Variants of a minibinder against chemotaxis protein CheY

The target was chemotaxis protein CheY from Idiomarinaceae.

Target sequence: MRKVLIADDDFISLEVLKAMLANFEVSILTAMTGEEALNLAGEAPVLIFLDYEMPDMSGAEVCQELRQSDMHKNTPVIAITSHQSASEMSACREAGMNATLHKPVSPEALSELMTEYL

Starting binder sequence: SLQAERNEAVVKEIIVIVADAIKSINKPEGQKKYQGALARIREALKGDLSAQERSHLNKIIDLLHTLFEGQ

Predicted starting complex, target first:
Amino acid sequence: MRKVLIADDDFISLEVLKAMLANFEVSILTAMTGEEALNLAGEAPVLIFLDYEMPDMSGAEVCQELRQSDMHKNTPVIAITSHQSASEMSACREAGMNATLHKPVSPEALSELMTEYL
Amino acid sequence: SLQAERNEAVVKEIIVIVADAIKSINKPEGQKKYQGALARIREALKGDLSAQERSHLNKIIDLLHTLFEGQ
């Protein structure tokens, strides 16, 4: 079964997104820090969701590290953000993130992304 | 403990109900599912929950209000 990685330091946000993904026939990898997300990326997820604000690393910083590897050179990486400041959007684009989702994540927006990238 | 395990199962059940309501937000049944989720959360809050579990349930109420009342 294809693997999807989700990373968010907020327990409720993480569990709600995991439950919303349960219907998409994927196996879910969960991380609560950027470092955990980088470690779990070694399990070859085909799609990665990163909350922008995490205690150790921003989502953009995690993506920048992922793009250093051949494994995740082209893996779709989605930023999840509570706000979309110009500096955050620029950082996400420069790190090579493929799209953004605004919190709270709507089921319509999630379904569109799953169809596009999975 | 058995109480801690029961509380954990209650919170997990509520997360599933909440996700189902959110998936139905733009469907005719969405308002009924939203109200059902709130009712289930309020019933759980009457029980013997830890402070952390109460905080989680209140965050879920806020999430639901933002999604369903922000339409």
């Amino acid at each position: 079964m294809r693997k999807v990685l989700i990373a968010d330091d907020d327990f409720i946000s993480l569990e709600v997104l995991k439950a919303m993904l349960a219907n998409f026939e994927v196996s879910i990898l969960t991380a609560m820090t950027g470092e955990e997300a980088l470690n779990l990326a070694g399990e070859a997820p085909v799609l990665i969701f990163l909350d922008y604000e995490m205690p150790d690393m921003s989502g953009a910083e995690v993506c920048q590290e992922l793009r250093q590897s051949d494994m995740h050179k082209n893996t779709p990486v989605i930023a999840i953000t509570s706000h979309q400041s110009a500096s955050e959007m620029s950082a996400c684009r420069e790190a090579g993130m493929n799209a953004t989702l605004h919190k709270p994540v709507s089921p319509e927006a999630l379904s569109e992304l799953m169809t596009e990238y999975l | 403990s058995l109480q801690a395990e029961r509380n954990e199962a209650v919170v997990k059940e509520i997360i599933v109900i909440v996700a189902d309501a959110i998936k139905s937000i733009n469907k005719p049944e969405g308002q009924k599912k939203y109200q059902g989720a709130l009712a289930r959360i309020r019933e759980a809050l009457k029980g013997d929950l830890s402070a952390q579990e109460r905080s989680h349930l209140n965050k879920i109420i806020d999430l639901l209000h933002t999604l369903f009342e922000g339409q």

All structures and binding outcomes described here were computed by a predictive model, not measured.

The first variant carried K59S, in helix 3 of the binder, where Lys59 formed a salt bridge with target Asp10 and lay against target Ile12. The edit pushed predicted binding downward, and the starting design remained the running best. The variant could not be placed reliably on the target, but a plausible cause was that serine, short and uncharged, could not keep the salt bridge.

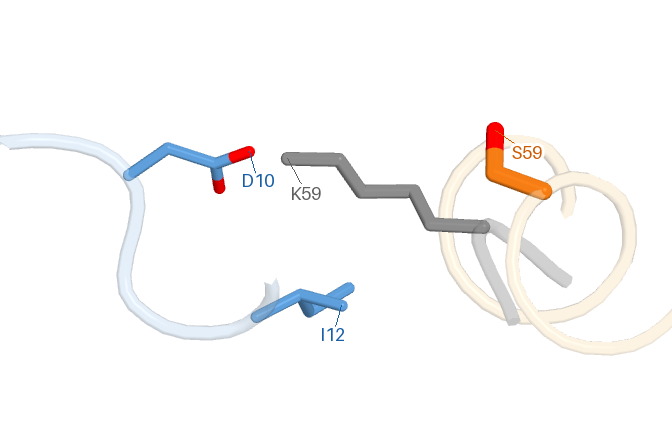
The K59S site, with the old side chain in gray, the new one in orange, and target Asp10 and Ile12 in blue. In every panel, a dashed line is a polar contact in that particular model; the description keeps to bonds found in a majority of the models.

I60L changed the neighboring binder residue, Ile60, which also touched target Ile12. This variant was predicted to engage the target far more strongly than the running best did, and the edit was carried forward. Leu60 still met Ile12, while binder Ile15 gained contact with that same residue and binder Leu67 reached target Ser106. Moving the side-chain branch farther from the backbone may have let the helices settle more snugly against the target.

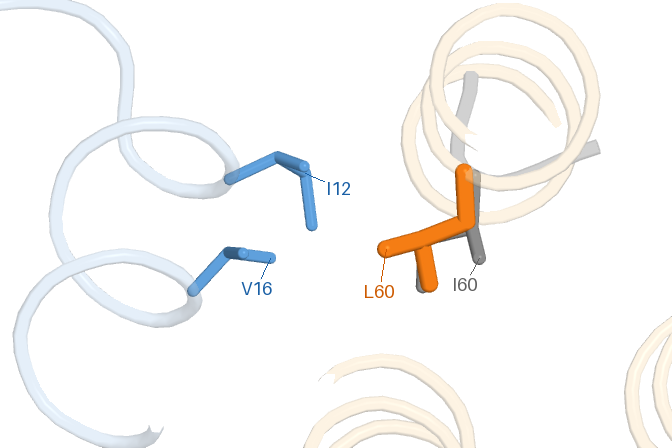
I60L beside target Ile12 and Val16.

I22Y+K59L replaced binder Ile22, which rested on target Met20 and Pro107 from helix 1, together with the salt-bridging Lys59. The computed result was a large regression from the running best. Tyr22 kept the old partners, added target Val105 and Ser106, and hydrogen-bonded to the Val105 backbone, whereas Leu59 retained only target Ile12. Binder Ile15 lost target Ile12, and binder Leu63 and Thr66 lost target Pro104. Crowding by the ring, the missing salt bridge, or both could have been responsible.

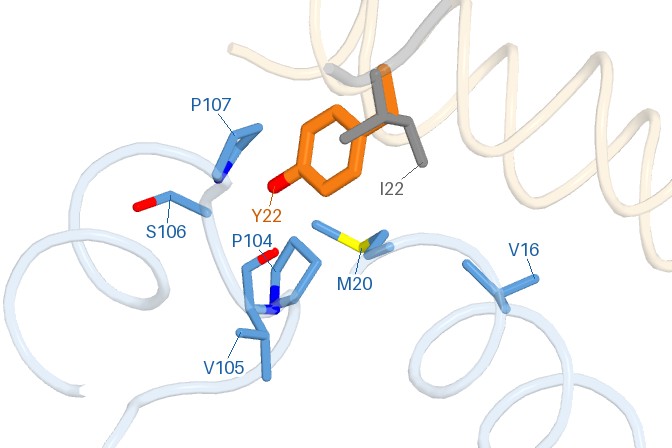
I22Y among target Val16, Met20 and Pro104 through Pro107.

K23E+L63G altered binder Lys23, which touched target Met20 from helix 1, and Leu63, which spanned target Val16 and Pro104 from helix 3. In this binder, the pair sharply reduced predicted binding. No dependable bound arrangement emerged. Glycine removes a hydrophobic side chain and tends to destabilize helices, but its effect could not be separated from the charge reversal at position 23.

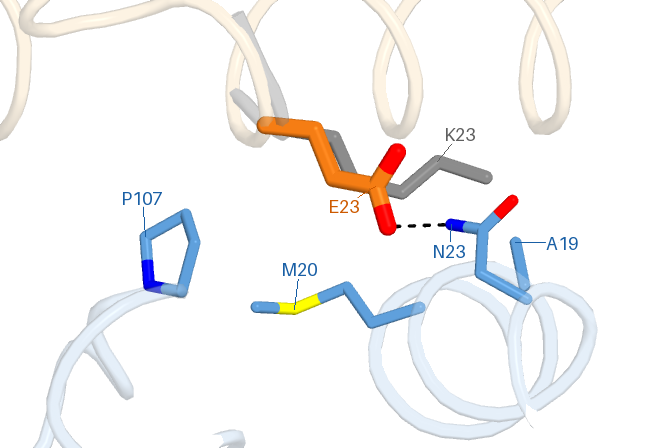
K23E near target Ala19, Met20, Asn23 and Pro107.

L63I exchanged binder Leu63, in contact with target Val16 and Pro104, for its isomer. If tested, the variant was expected to come out about level with the running best, and Leu63 was retained. Ile63 only grazed target Ile12, Val16 and Pro104, which suggested that looser packing was tolerable here when size and hydrophobicity were preserved.

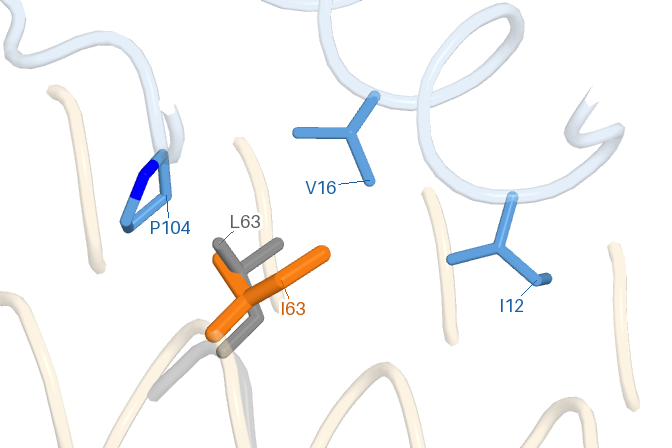
L63I with target Ile12, Val16 and Pro104.

E8M+V11I changed Glu8 and Val11 in binder helix 1, neither of which had a persistent target contact. Together the edits pushed predicted binding upward, and both joined the running best. Met8 lay against target Phe11, and Ile11 brushed target Ile12. A flexible, nonpolar methionine suits an aromatic ring, so the pair probably extended the hydrophobic interface, although neither edit was examined alone.

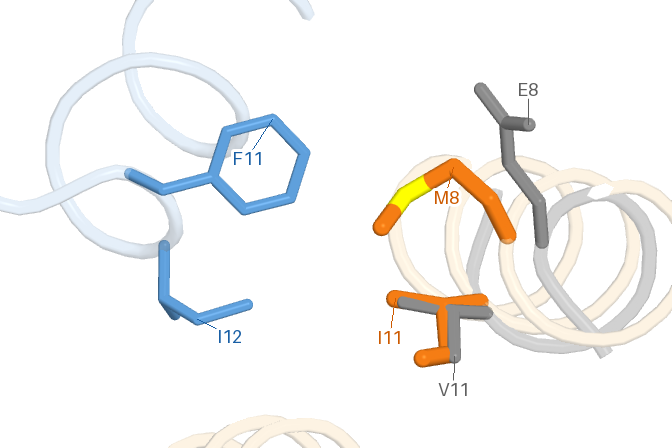
E8M+V11I next to target Phe11 and Ile12.

K59L, this time by itself, replaced the binder lysine that paired with target Asp10 and leaned on target Ile12. The variant was modelled as engaging the target far less strongly than the running best did. Leu59 preserved the Ile12 contact but not the salt bridge. Placing a bulky nonpolar group near a carboxylate that had lost its partner was a likely source of the penalty.

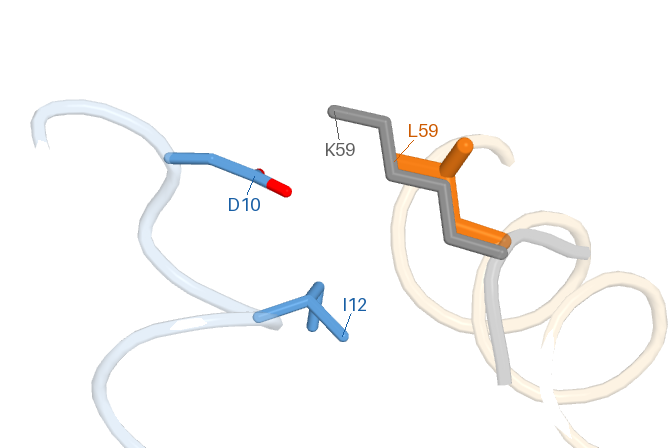
K59L beside target Asp10 and Ile12.

L63N+L67M replaced two leucines of binder helix 3, Leu63, then touching target Val16, and Leu67, touching target Pro104. The prediction was a regression from the running best. The binder shifted, with Asn63 still on Val16 and Met67 now on target Met20 and Pro107. In helix 1, binder Ile15 traded target Val16 for Phe11, binder Ile22 traded target Pro107 for Val16 and Ala19, and binder Ala19 left target Ala19. A polar amide may have suited the valine poorly, or the methionine may have favored the shifted arrangement.

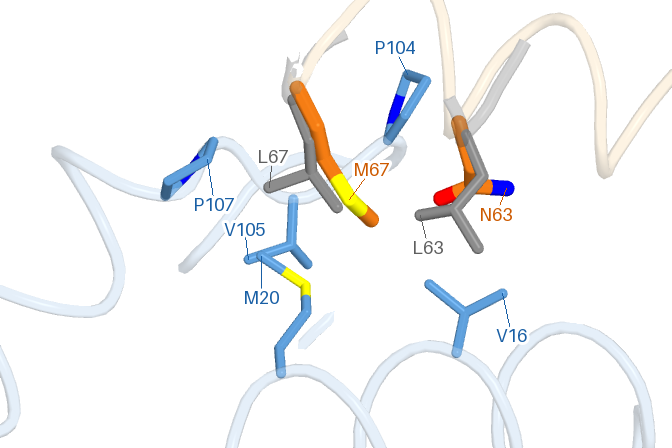
L63N+L67M, with the old binder laid onto the new pose, near target Val16, Met20, Pro104 and Pro107.

I15V+I22V shortened binder Ile15, which contacted target Ile12, Glu15 and Val16, and binder Ile22, which contacted target Met20 and Pro107. In this binder, the two edits reduced predicted binding. Val22 kept its partners, but Val15 no longer reached Ile12. New contacts of binder Lys12 with target Phe11 and binder Lys59 with target Asp10 did not compensate, perhaps because the valines filled the interface less completely.

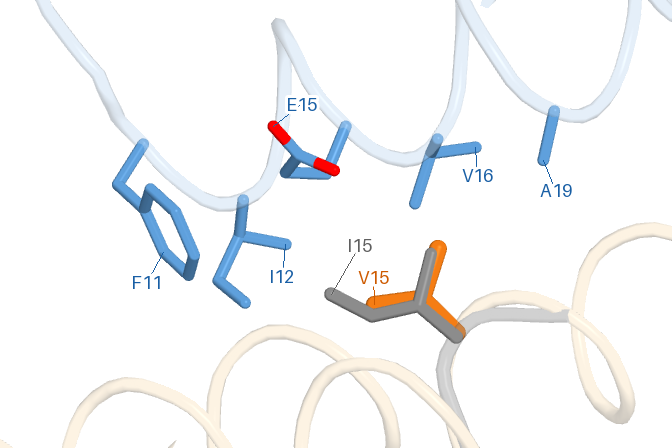
I15V among target Phe11, Ile12, Glu15, Val16 and Ala19.

I15L changed only the branching of the binder residue seated on target Ile12, Glu15 and Val16. If tested, it was expected to fall far behind the running best. Leu15 touched target Phe11 and Glu15 but gave up Ile12 and Val16, and binder Lys23 came away from target Met20. Because the isomers are similarly hydrophobic, side-chain shape appeared to be what mattered here.

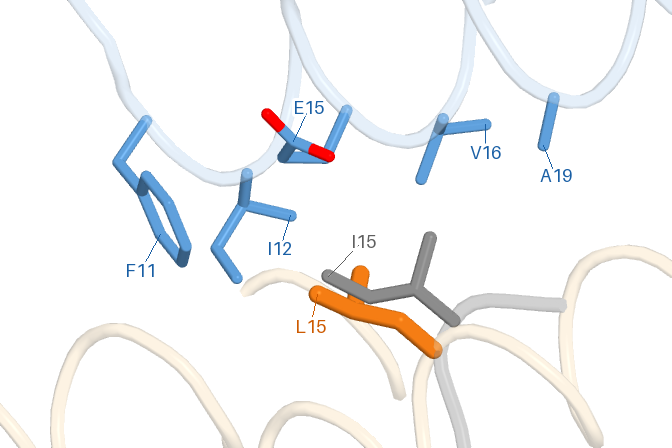
I15L with target Phe11, Ile12, Glu15, Val16 and Ala19.

K23Y+T66Y put tyrosines in place of binder Lys23, on target Met20, and Thr66 in helix 3, on target Pro104. The pair moved predicted binding downward. Tyr23 contacted target Met20, Asn23 and Pro107 and hydrogen-bonded to the Met20 backbone, while Tyr66 stayed on Pro104. However, binder Ile15, Ile22 and Ile25 lost target Ile12, Met20 and Pro107, respectively. One or both rings may have been accommodated at the expense of existing packing.

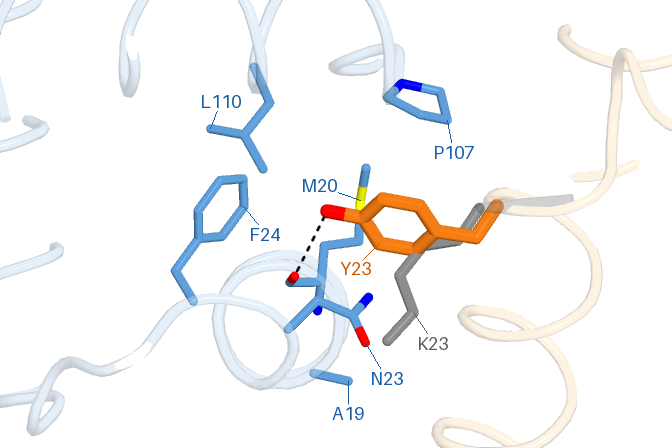
K23Y near target Met20, Asn23, Phe24 and Pro107.

I25V trimmed Ile25, a binder loop residue resting on target Pro107. The variant was predicted to engage the target about as strongly as the running best did, and it was not carried forward. Val25 maintained the proline contact, so the extra methyl group of isoleucine seemed to contribute little.

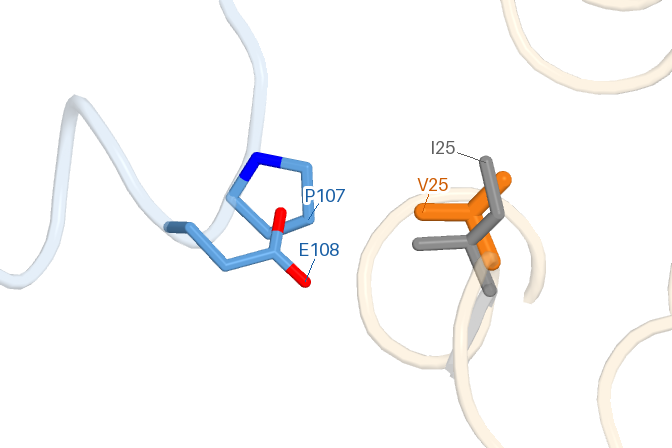
I25V beside target Pro107 and Glu108.

I15W+K23G enlarged binder Ile15, which sat on target Ile12, Glu15 and Val16, and removed the Lys23 side chain that touched target Met20. The computed outcome was a steep regression from the running best. The model found no convincing placement, leaving no contacts to explain the result. Tryptophan may have been too large for the site, and glycine may have weakened helix 1.

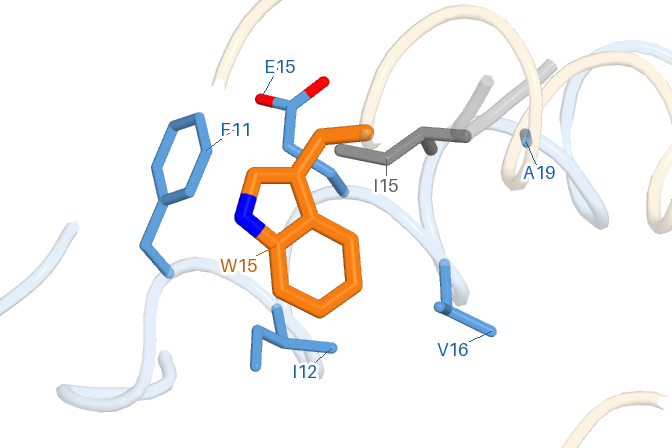
I15W among target Phe11, Ile12, Glu15, Val16 and Ala19.

I15L+L63M edited binder Ile15 and Leu63, which shared target Val16, with Ile15 also meeting target Ile12 and Glu15. In this binder, the combination lowered predicted binding. Leu15 again lay on target Phe11 and Glu15, and Met63 touched target Ser13 and Val16. The binder moved, so that its Met8 and Ala19 lost their partners, its Ile22 exchanged target Pro107 for Val16 and Ala19, and its Lys23 reached target Ala22. This was consistent with a poor fit of leucine at position 15, though the role of Met63 remained uncertain.

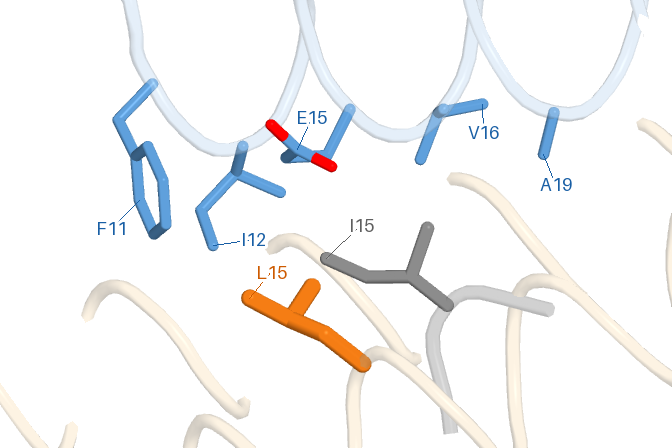
I15L near target Phe11, Ile12, Glu15, Val16 and Ala19.

I15Y+T66I replaced binder Ile15, against target Ile12, Glu15 and Val16, and binder Thr66, against target Pro104. In a test, this variant would be expected to trail the running best by a wide margin. Its position on the target was too uncertain to interpret. An aromatic ring at position 15 may have crowded the target helix, but an effect of Ile66 could not be excluded.

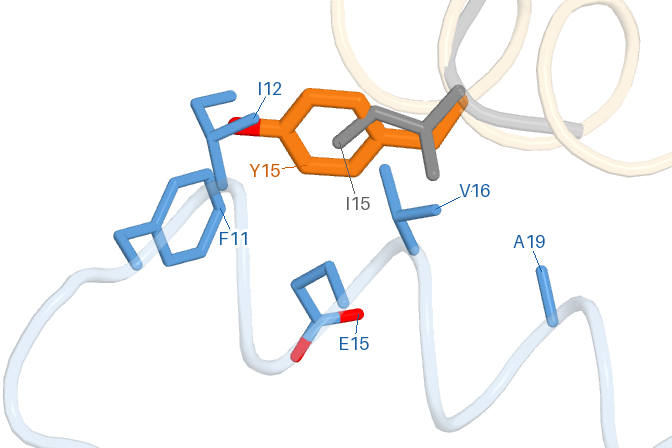
I15Y, with the variant laid onto the earlier design's pose, near target Phe11, Ile12, Glu15, Val16 and Ala19.

L60W+L63V enlarged binder Leu60, on target Ile12, and shrank binder Leu63, on target Val16. The edits drove predicted binding far downward. Trp60 spread over target Ile12, Ser13 and Val16, and Val63 touched target Pro104 instead. Binder Ala19, His56 and Lys59 lost their packing against target Ala19, Phe11 and Ile12, respectively. The indole may have wedged the surfaces apart, although it was not examined without Val63.

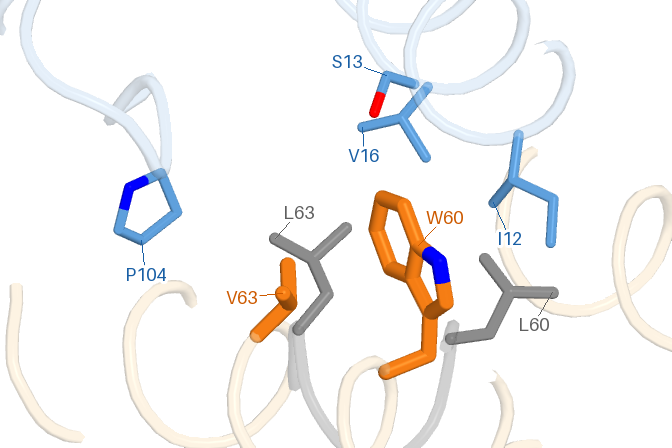
L60W+L63V with target Ile12, Ser13, Val16 and Pro104.

I15W+L60M changed binder Ile15 and Leu60, which both contacted target Ile12, the former also touching target Glu15 and Val16. The variant was predicted to engage the target much less strongly than the running best did. No reliable complex was obtained, as with the earlier variants bearing an aromatic residue at position 15. That pattern pointed to excess bulk there, without clearing Met60.

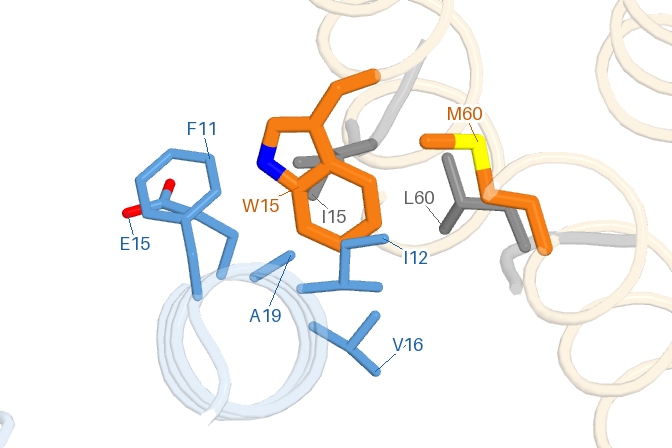
I15W+L60M among target Phe11, Ile12, Glu15, Val16 and Ala19.

I15K+T66L introduced a charge where binder Ile15 met target Ile12, Glu15 and Val16, and a leucine where binder Thr66 met target Pro104. The modelled result was a large regression from the running best. The binding geometry was unresolved. Lysine could in principle pair with Glu15, but burying its charge near Ile12 and Val16 may have cost more, and the contribution of Leu66 was unknown.

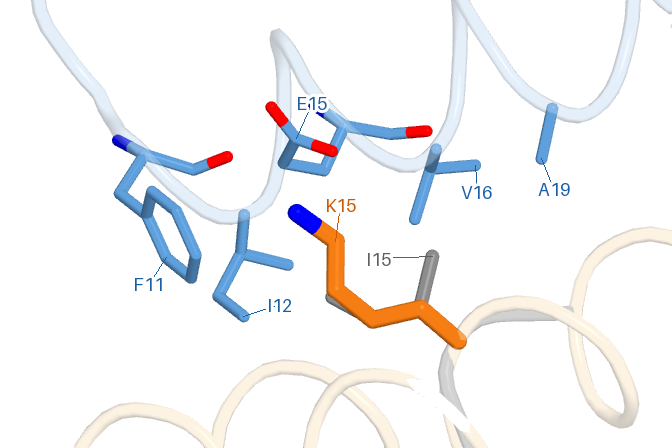
I15K, with the variant laid onto the earlier design's pose, beside target Phe11, Ile12, Glu15, Val16 and Ala19.

K23M+K59S replaced binder Lys23, on target Met20, and binder Lys59, which bridged to target Asp10 and touched target Ile12. In this binder, the pair boosted predicted binding and became the running best. Met23 contacted target Met20, Asn23 and Pro107, and binder Ala19 also gained Met20. Ser59 kept Ile12 without the salt bridge. Since K59S alone had been unfavorable in the starting design, broader nonpolar packing by Met23 may have outweighed that loss. However, K23M was never examined alone, and the surrounding sequence had changed.

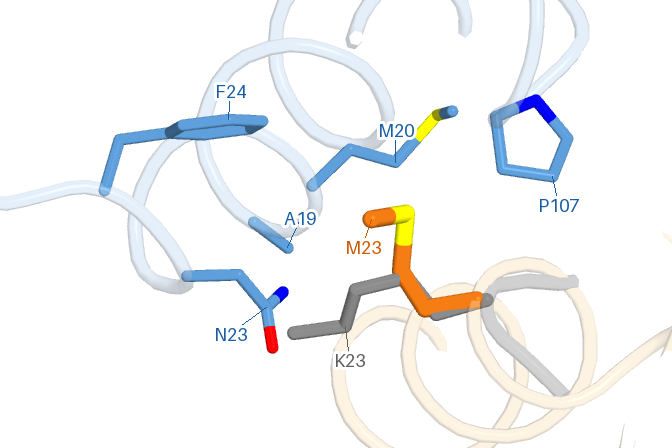
K23M near target Ala19, Met20, Asn23, Phe24 and Pro107.

The best design overall carried E8M+V11I+K23M+K59S+I60L. It was predicted to bind far better than the starting design, and its interface was modelled with confidence.

Final binder sequence: SLQAERNMAVIKEIIVIVADAIMSINKPEGQKKYQGALARIREALKGDLSAQERSHLNSLIDLLHTLFEGQ

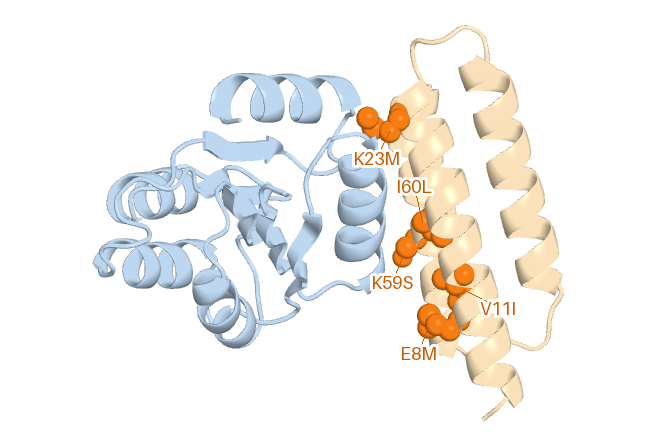
The whole final complex, with the target in pale blue, the binder in pale orange, and side chains that differ from the start as orange spheres.

Taken together, the predictions favored a binder that covered the target helix from Phe11 to Asn23, and the target segment from Pro104 to Pro107, with closely fitted, mostly medium-sized nonpolar side chains. The clearest preferences were for isoleucine at binder position 15, against target Ile12, Glu15 and Val16, and leucine at position 60, against target Ile12. At each, the other isomer was predicted to be far worse. Methionines at binder position 8, on target Phe11, and position 23, on target Met20, Asn23 and Pro107, were each part of a favorable pair of edits. Binder Ala19, Ile22, His56, Leu63, Thr66 and Leu67 supplied much of the remaining packing, while position 63 tolerated isoleucine and position 25 accepted either isoleucine or valine.

At binder position 59, near target Asp10, the predictions favored lysine over either single replacement, accepted serine alongside Met23, and strongly disfavored leucine. They also disfavored every variant that replaced Ile15, whether with a smaller, aromatic or charged residue. On the less direct evidence of paired edits, they argued against adding large aromatic rings within the interface, placing glycine in the contact helices, or putting a polar residue at position 63. New contacts, even backbone hydrogen bonds, brought no predicted benefit when existing hydrophobic packing was lost along the way.